Target, an iron-sulphur-binding reductase from Flavobacteriales (possibly a single domain of it): MSELIKVPTAAEFIAQGKTPEVLFWVGCSGSFDDRSKKITKAFVKLLNKAGVEFAVLGAEESCTGDPAKRAGNEFLFQMQAMMNIEVLNGYEIKKIVTACPHCFNTLKNEYPELGGNYEVIHHTSFLKDLIANGKLTISGGKFKGKKSLITILVI

Starting nanobody (VHH): QVQLVETGGGLVQAGGSLRLSCAASGNTSSINREGWYRQAPGKQRELVAAILSSGTTIYADSVQGRFTISRDNAKNAVYLQMNSLTPEDTAVYFCNAFQRDSYDPNHPEDYWGQGTQVTVSS

Folding the sequences together gives this model.
């Protein structure tokens, strides 16, 4: 098994005649700092370990439009949201997981009014489901050296 | 309903070019993705190229750099320009459209044309 982190894109899945099990929505560009990058990397490593066939949009991911809507600019929000919905629907995305609370709320609660109907899951709930389904194991008896990864994602 | 009709297939020598056309009719207003698939004898159908409603294009590795997909929204037509053809490109080529209705997202629709034969002789 490779030691490299695997972060396949939705375009790569379509090129192979497949659709991903879940899309990982990384979050609004320009809002990520070094801590957010570490959380994202840790989550991807857990998805790889659990054997989850996930994809990201990569360069095709745009801001959800949450800042525009919070500022009262409904037109800009709808333009940004509809761009993302077109991309998501073109990749046949039905299920989205994200660690960003603002993205979670916008994708889950705002996008349906514009025709973007997705099952949106917070990353902690997704991890809980993986553990409950046996795809991730916190304990194979004893558990060492992984505290920081779990602490980052669980908090 | 969406109906798709392919044209432009035929016989061509290796190194040659062909242009496939796919005309769409019916309820085309909510198509999310259009594309071309191919199936050679004894093989599974495989993606060749796709174009999303966003304008993003996707290509199989085997055709990257040789094939170009494009769309003319005014004519409801999708094109596949195939250059530098090899005998390995010989297949029936199918036009495909994927539509996911915002009002019934649990019943996405895939539409297929009847196929057009492309034969590349050595």
């Amino acid at each position: 098994m490779s030691e490299l982190i695997k972060v396949p894109t939705a375009a790569e899945f379509i090129a192979q005649g497949k659709t991903p099990e879940v899309l990982f929505w990384v979050g609004c560009s320009g809002s990520f700092d070094d801590r957010s990058k570490k959380i994202t990397k840790a989550f991807v490593k857990l998805l790889n370990k659990a054997g989850v066939e996930f994809a990201v949009l990569g360069a095709e991911e745009s801001c959800t439009g949450d800042p525009a809507k919070r500022a009262g600019n409904e037109f800009l929000f709808q333009m940004q949201a509809m761009m993302n919905i077109e991309v998501l629907n073109g990749y046949e995305i039905k299920k989205i997981v994200t660690a960003c609370p603002h993205c979670f709320n916008t994708l889950k609660n705002e996008y349906p009014e514009l025709g973007g109907n997705y099952e949106v899951i917070h990353h902690t709930s997704f991890l809980k489901d993986l553990i409950a389904n046996g795809k991730l194991t916190i304990s194979g008896g004893k558990f060492k050296g992984k505290k920081s990864l779990i602490t980052i994602l669980v908090i | 309903q969406v109906q798709l009709v392919e044209t432009g297939g035929g016989l061509v020598q290796a190194g040659g070019s062909l242009r496939l056309s796919c005309a769409a009719s019916g309820n085309t207003s909510s198509i999310n993705r259009e594309g071309w698939y191919r199936q050679a004898p004894g093989k599974q159908r495989e993606l060749v190229a796709a174009i999303l409603s966003s304008g993003t294009t996707i290509y199989a590795d085997s055709v990257q750099g040789r094939f170009t997909i494009s769309r003319d929204n005014a004519k409801n037509a999708v094109y596949l320009q195939m250059n530098s053809l090899t005998p390995e490109d010989t297949a029936v080529y199918f036009c495909n459209a994927f539509q996911r209705d915002s009002y019934d997202p649990n019943h996405p629709e895939d539409y297929w044309g009847q196929g057009t034969q492309v034969t590349v002789s050595s």

The site combines helical target residues, including A11, I14, A15 and much of E86 to Y91, with loop residues such as E60, E92, I93 and N117. The nanobody starts with its framework and CDR2 against the nonpolar part, while CDR1 and CDR3 reach toward target N89 and the loops beyond. Numbering is sequential along each chain and follows no antibody scheme. All structures and binding effects are computed, not measured. Mutations are in the nanobody, and each trial modifies the parent, the best design so far.

Trial 1 makes R100Q and D110H in CDR3. R100 hydrogen-bonds to the backbone of target I93 and N117, while D110 has no steady contact. The variant is predicted to bind better and becomes the parent. Q100 only grazes target N89, but H110 forms a hydrogen bond to target E92. Replacing an acid near that glutamate with a hydrogen-bond donor plausibly helps, although the two mutations are not separated here.

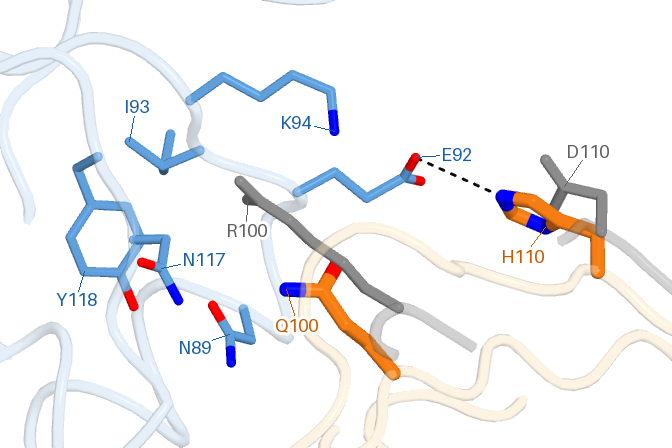
R100Q and D110H near target N89, E92, I93 and N117, with old side chains gray, new ones orange and target residues blue. Throughout, dashed lines are the polar contacts of just the one model drawn; the text follows the consensus of the predictions, so the two can differ.

Trial 2 combines I58D in CDR2 with S102T in CDR3. I58 packs against target A11, I14, A15 and Y91, and S102 lightly touches target L114 and G115. Against the parent, predicted binding is far weaker. No reliable pose emerges. Burying a carboxylate in a nonpolar patch is the likelier cause, though S102T may contribute.

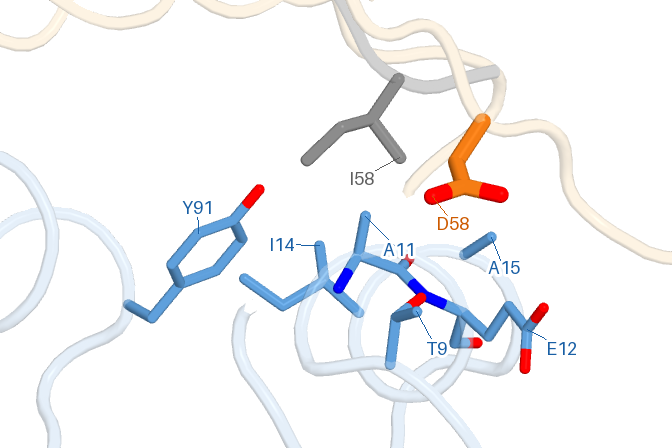
I58D beside target A11, I14, A15 and Y91.

Trial 3 pairs N32S in CDR1 with S53G in CDR2. N32 rests against target N89, and S53 packs on and hydrogen-bonds to target E86. The predicted outcome is a loss of affinity. S32 still contacts target N89, now joined by Q100, but G53 hardly reaches target E86. The missing serine side chain may explain the loss, although N32S cannot be excluded.

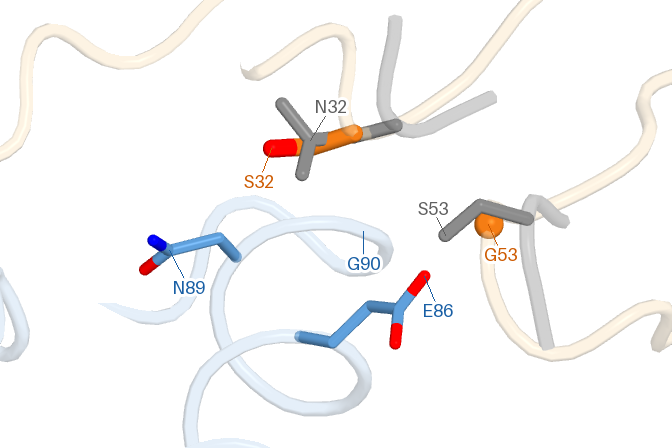
N32S and S53G with target E86, N89 and G90.

Trial 4 makes I58Y alone, replacing the isoleucine that sits against target A11, I14, A15 and Y91. The variant is predicted to bind far worse. It cannot be placed on the target with confidence. Tyrosine is largely nonpolar, so the result suggests that shape matters here and that the ring is too bulky for the patch.

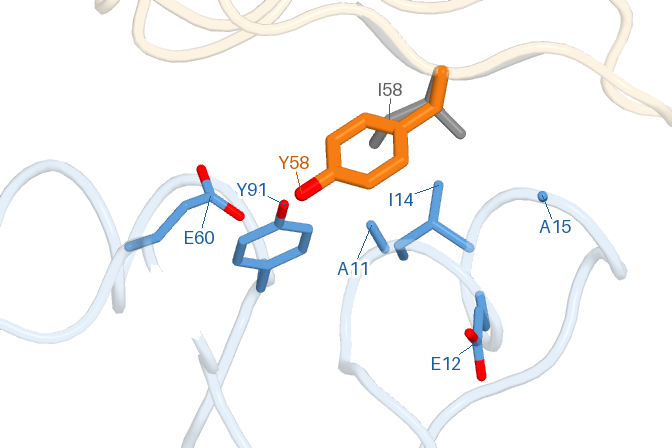
I58Y overlaid on the parent's pose, near target A11, I14, A15 and Y91.

Trial 5 makes S53T at the serine that hydrogen-bonds to and packs on target E86. Predicted binding is about equivalent to that of the parent, which is retained. T53 keeps the packing without the hydrogen bond, and Q100 gains a hydrogen bond to target K94. The bond from position 53 thus appears dispensable, or else its loss is offset.

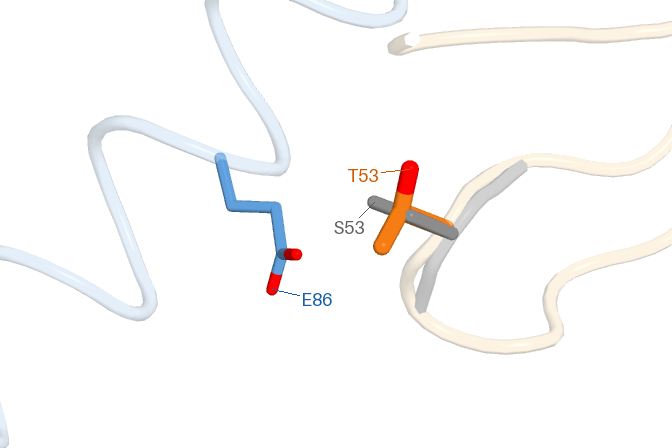
S53T next to target E86.

Trial 6 combines I58M with H110Y. I58 covers the patch formed by target A11, I14, A15 and Y91, and H110 hydrogen-bonds to target E92. The prediction is a large loss of affinity. The pose shifts and M58 loses target A15, whereas Y110 keeps the hydrogen bond and adds packing on target E92. Flexible methionine may fit the patch less well than branched isoleucine, but the larger ring at 110 could also displace the nanobody.

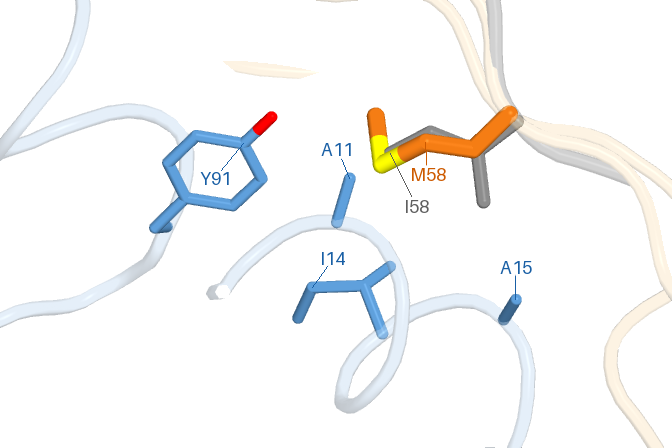
I58M with target A11, I14, A15 and Y91.

Trial 7 makes S54V in CDR2 and F98Y in CDR3. S54 only brushes target E60, E86 and V87, while F98 packs on target E92. The variant is predicted to bind better, and both mutations are carried forward. V54 packs against target E86 and V87, S53 stops packing on target E86, and Y98 keeps the contact that phenylalanine made. The added nonpolar contact at 54 is a plausible source of the gain, though neither mutation is tested alone.

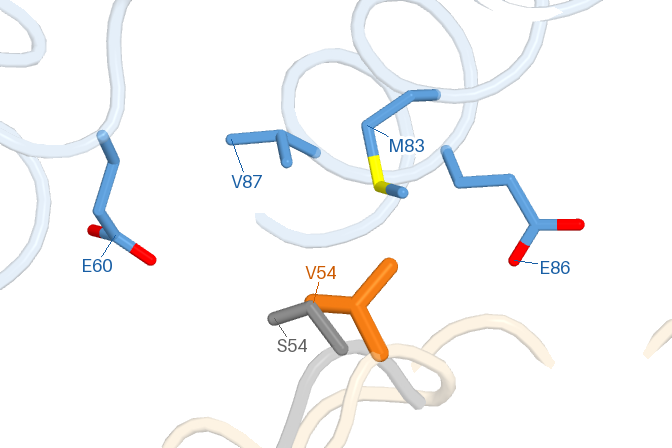
S54V near target E60, M83, E86 and V87.

Trial 8 pairs V54L with Y59W, both in CDR2. V54 lies against target E86 and V87, and Y59 makes marginal contact with target A15. Relative to the parent, computed binding is far weaker. The complex has no dependable pose. Both side chains grow, and either the longer leucine against the helix or the tryptophan could spoil the fit.

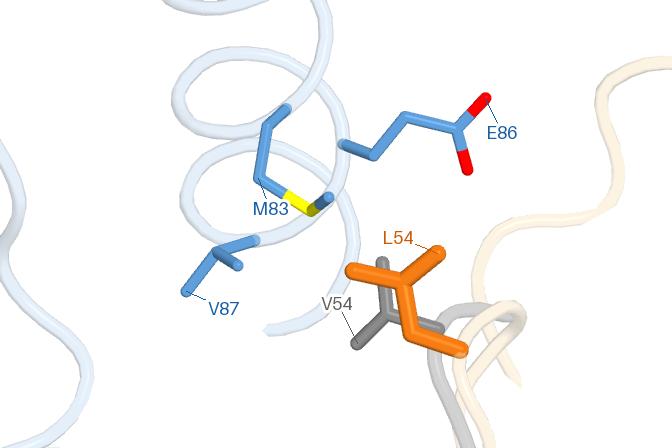
V54L placed on the parent's pose, beside target M83, E86 and V87.

Trial 9 combines L52G in CDR2 with Y98R. L52 packs on target G90 and Y91, and Y98 on target E92. The predicted outcome is a large drop in affinity. No well-defined complex results. Glycine removes the side chain that covers the end of the helix, and arginine gives up the aromatic face, so any attraction to target E92 is apparently too little to compensate.

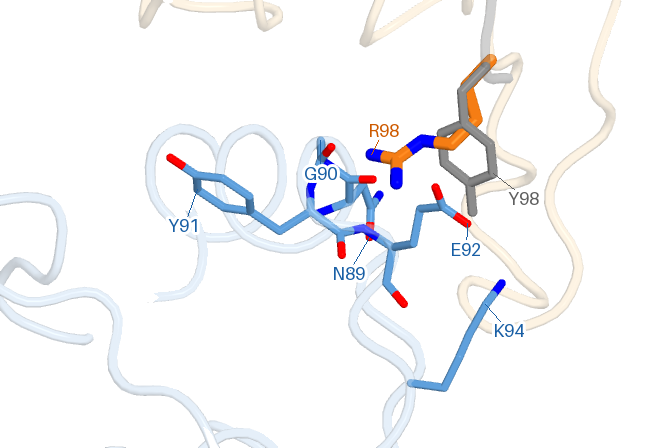
Y98R superimposed on the parent's pose, near target G90, Y91, E92 and K94.

Trial 10 makes I58K and Y98V, changing the residues that pack on the target patch around I14 and on target E92, respectively. The variant is expected to bind far worse. Its placement is uncertain. Lysine brings a charge to a nonpolar surface and valine has less reach than tyrosine, and either could account for the result.

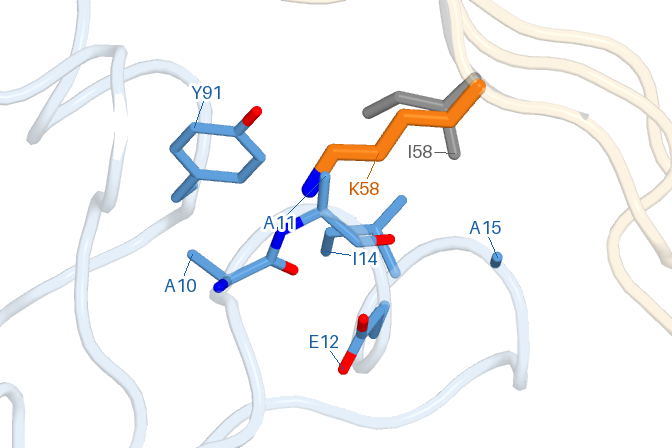
I58K on the parent's pose, with target A11, I14, A15 and Y91.

Trial 11 pairs R33I in CDR1 with Q100L. R33 hydrogen-bonds to the backbone of target G90 and both packs on and forms a salt bridge with target E92, while Q100 now packs on target N89. Compared with the parent, predicted binding is much weaker. No convincing pose is found. Neither new side chain can form hydrogen bonds, and losing the arginine's interactions is probably the greater cost, though this is not isolated.

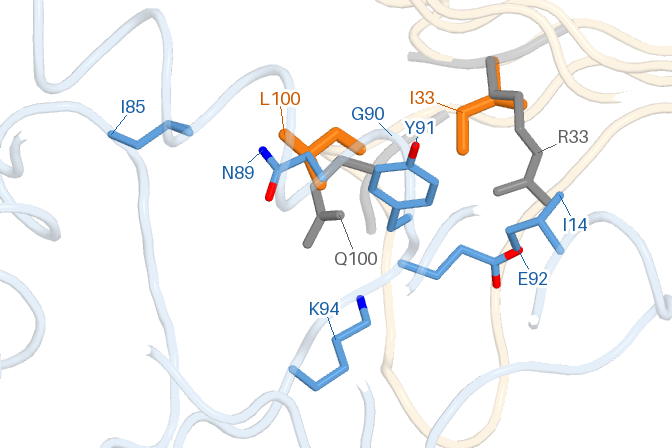
R33I and Q100L overlaid on the parent's pose, near target N89, G90 and E92.

Trial 12 makes Y59W alone, at a residue that just grazes target A15. A loss of affinity is predicted. W59 touches target A15 equally lightly, so the contacts do not explain the change. The loss is smaller than in trial 8, which suggests that V54L added to the damage there.

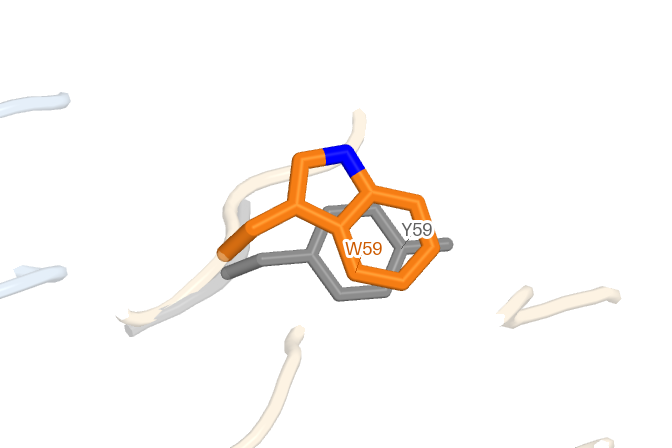
Y59W, with no target residue close enough to be drawn.

Trial 13 combines I58N with Y98H. I58 sits against target A11, I14, A15 and Y91, and Y98 against target E92. The variant is predicted to bind far worse. It adopts no reliable pose. Asparagine is near isoleucine in size but polar, which probably suits the patch poorly, and the smaller ring at 98 may add to the loss.

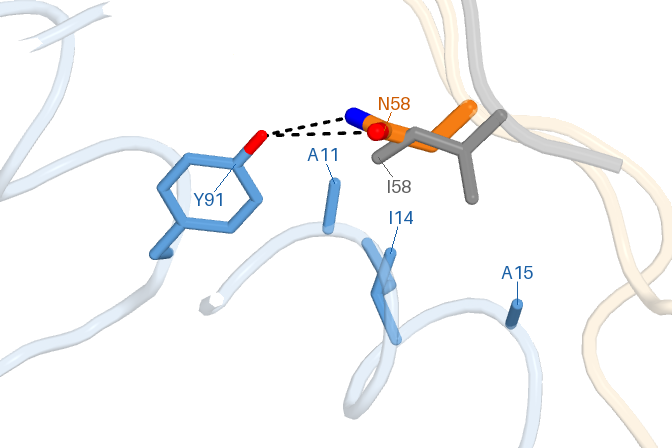
I58N beside target A11, I14, A15 and Y91.

Trial 14 makes L52H and S53T. L52 covers target G90 and Y91, and S53 hydrogen-bonds to target E86. Against the parent, modelled binding is far weaker. The pose is unresolved. Because S53T was tolerated in trial 5, albeit in an earlier parent, suspicion falls on the polar, flat histidine replacing an aliphatic side chain.

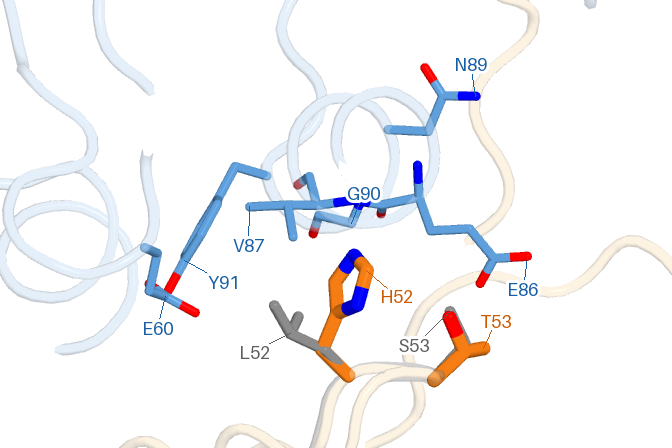
L52H and S53T placed on the parent's pose, near target E86, G90 and Y91.

Trial 15 makes H110D, restoring the starting residue in place of the histidine that hydrogen-bonds to target E92. The predicted outcome is a large loss of affinity. D110 has no steady contact, R33 stops packing on target E92, and V54 stops packing on target E86, while S102 gains contact with target G115. This single change shows that histidine is favored over aspartate, probably because it bonds to a glutamate that aspartate would repel.

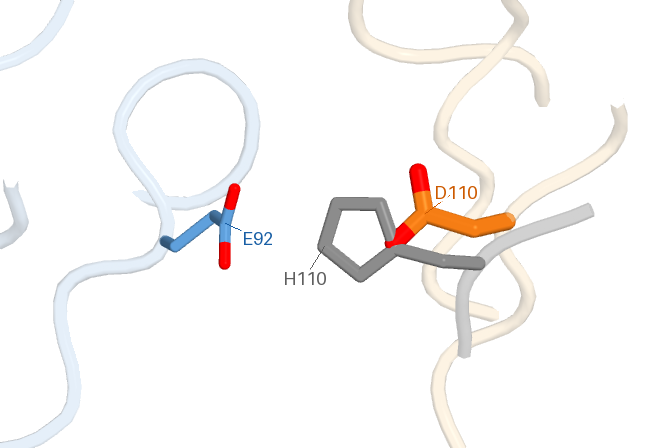
H110D near target E92.

Trial 16 makes Y98N, replacing the ring that packs on target E92. The variant is predicted to bind worse. N98 hydrogen-bonds to target E92 and nanobody P108 now packs on it, but R33 loses its packing there. A new hydrogen bond apparently does not make up for the aromatic ring, which may also help position the arginine.

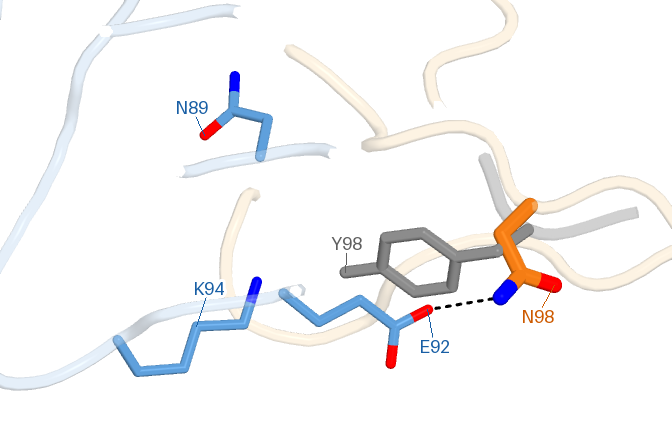
Y98N with target N89, E92 and K94.

Trial 17 makes Q99R at a CDR3 residue with no steady target contact. Predicted binding is stronger than the parent's, and the mutation is kept. R99 also makes no lasting contact, but neighboring Q100 gains a hydrogen bond to the backbone of target I93. The effect is presumably indirect, perhaps through the conformation of the loop.

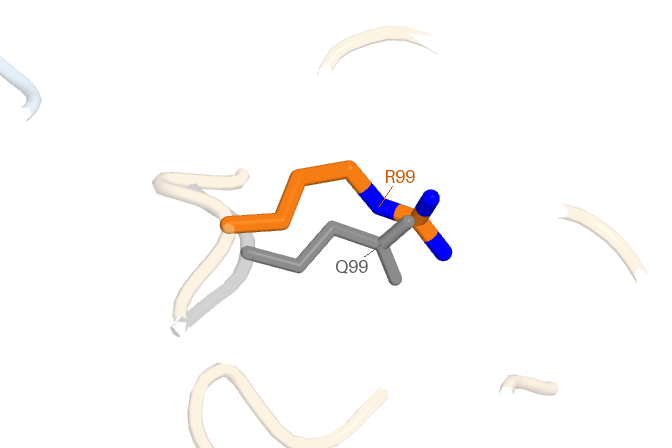
Q99R, with no target residue near enough to be shown.

Trial 18 combines S53D with Q100E. S53 now barely reaches target E86, while Q100 packs on target N89 and K94 and hydrogen-bonds to target N89 and the backbone of target I93. The prediction is a large loss of affinity. No trustworthy pose remains. Aspartate puts a negative charge near target E86, and glutamate removes the amide donor at 100 while adding a charge near target E92, so both could contribute.

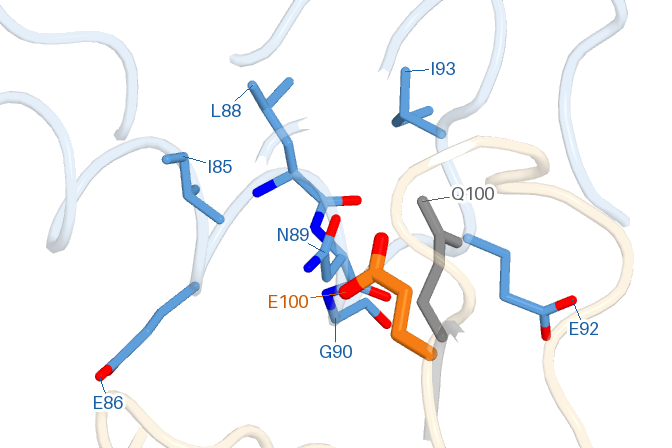
Q100E superimposed on the parent's pose, near target N89, E92 and I93.

The best design is that of trial 17, which carries S54V, F98Y, Q99R, R100Q and D110H. It is predicted to bind far better than the start, with a confidently modelled interface that also includes a salt bridge from nanobody E109 to target K94.

Final nanobody: QVQLVETGGGLVQAGGSLRLSCAASGNTSSINREGWYRQAPGKQRELVAAILSVGTTIYADSVQGRFTISRDNAKNAVYLQMNSLTPEDTAVYFCNAYRQDSYDPNHPEHYWGQGTQVTVSS

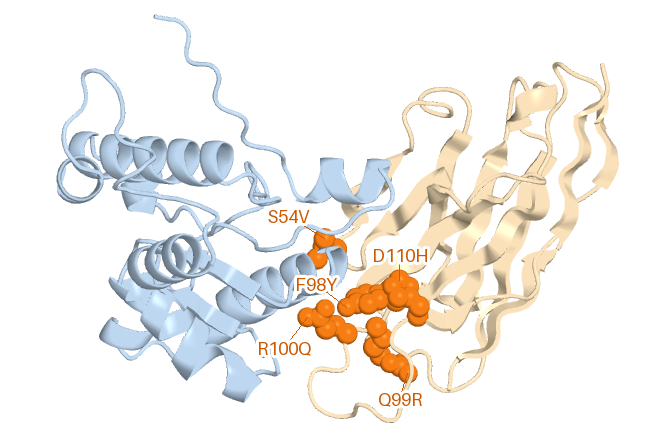
The final complex, with the target pale blue, the nanobody pale orange and the side chains that differ from the start as orange spheres.

The predictions favor a binder that fits nonpolar side chains of moderate size to the helices. Nanobody I58, alongside L47, covers the patch of target A11, I14, A15 and Y91, and every variant replacing it fares far worse, although only I58Y is tested alone. L52 lies on target G90 and Y91, and V54 on target E86 and V87, where leucine appears too large. Position 53 accepts serine or threonine, and T56 hydrogen-bonds to target E60.

Around target E92, the predictions favor donors and aromatic packing: R33 for the salt bridge and the bond to the target G90 backbone, H110 for a hydrogen bond, and a ring such as Y98. Glutamine at 100 engages target N89, I93 and K94, and arginine at 99 helps without a steady contact of its own. They disfavor an acid at 110, asparagine at 98, tryptophan at 59 and tyrosine at 58 and, on the weaker evidence of paired mutations, polar or charged residues at 52 and 58 and acids at 53 and 100.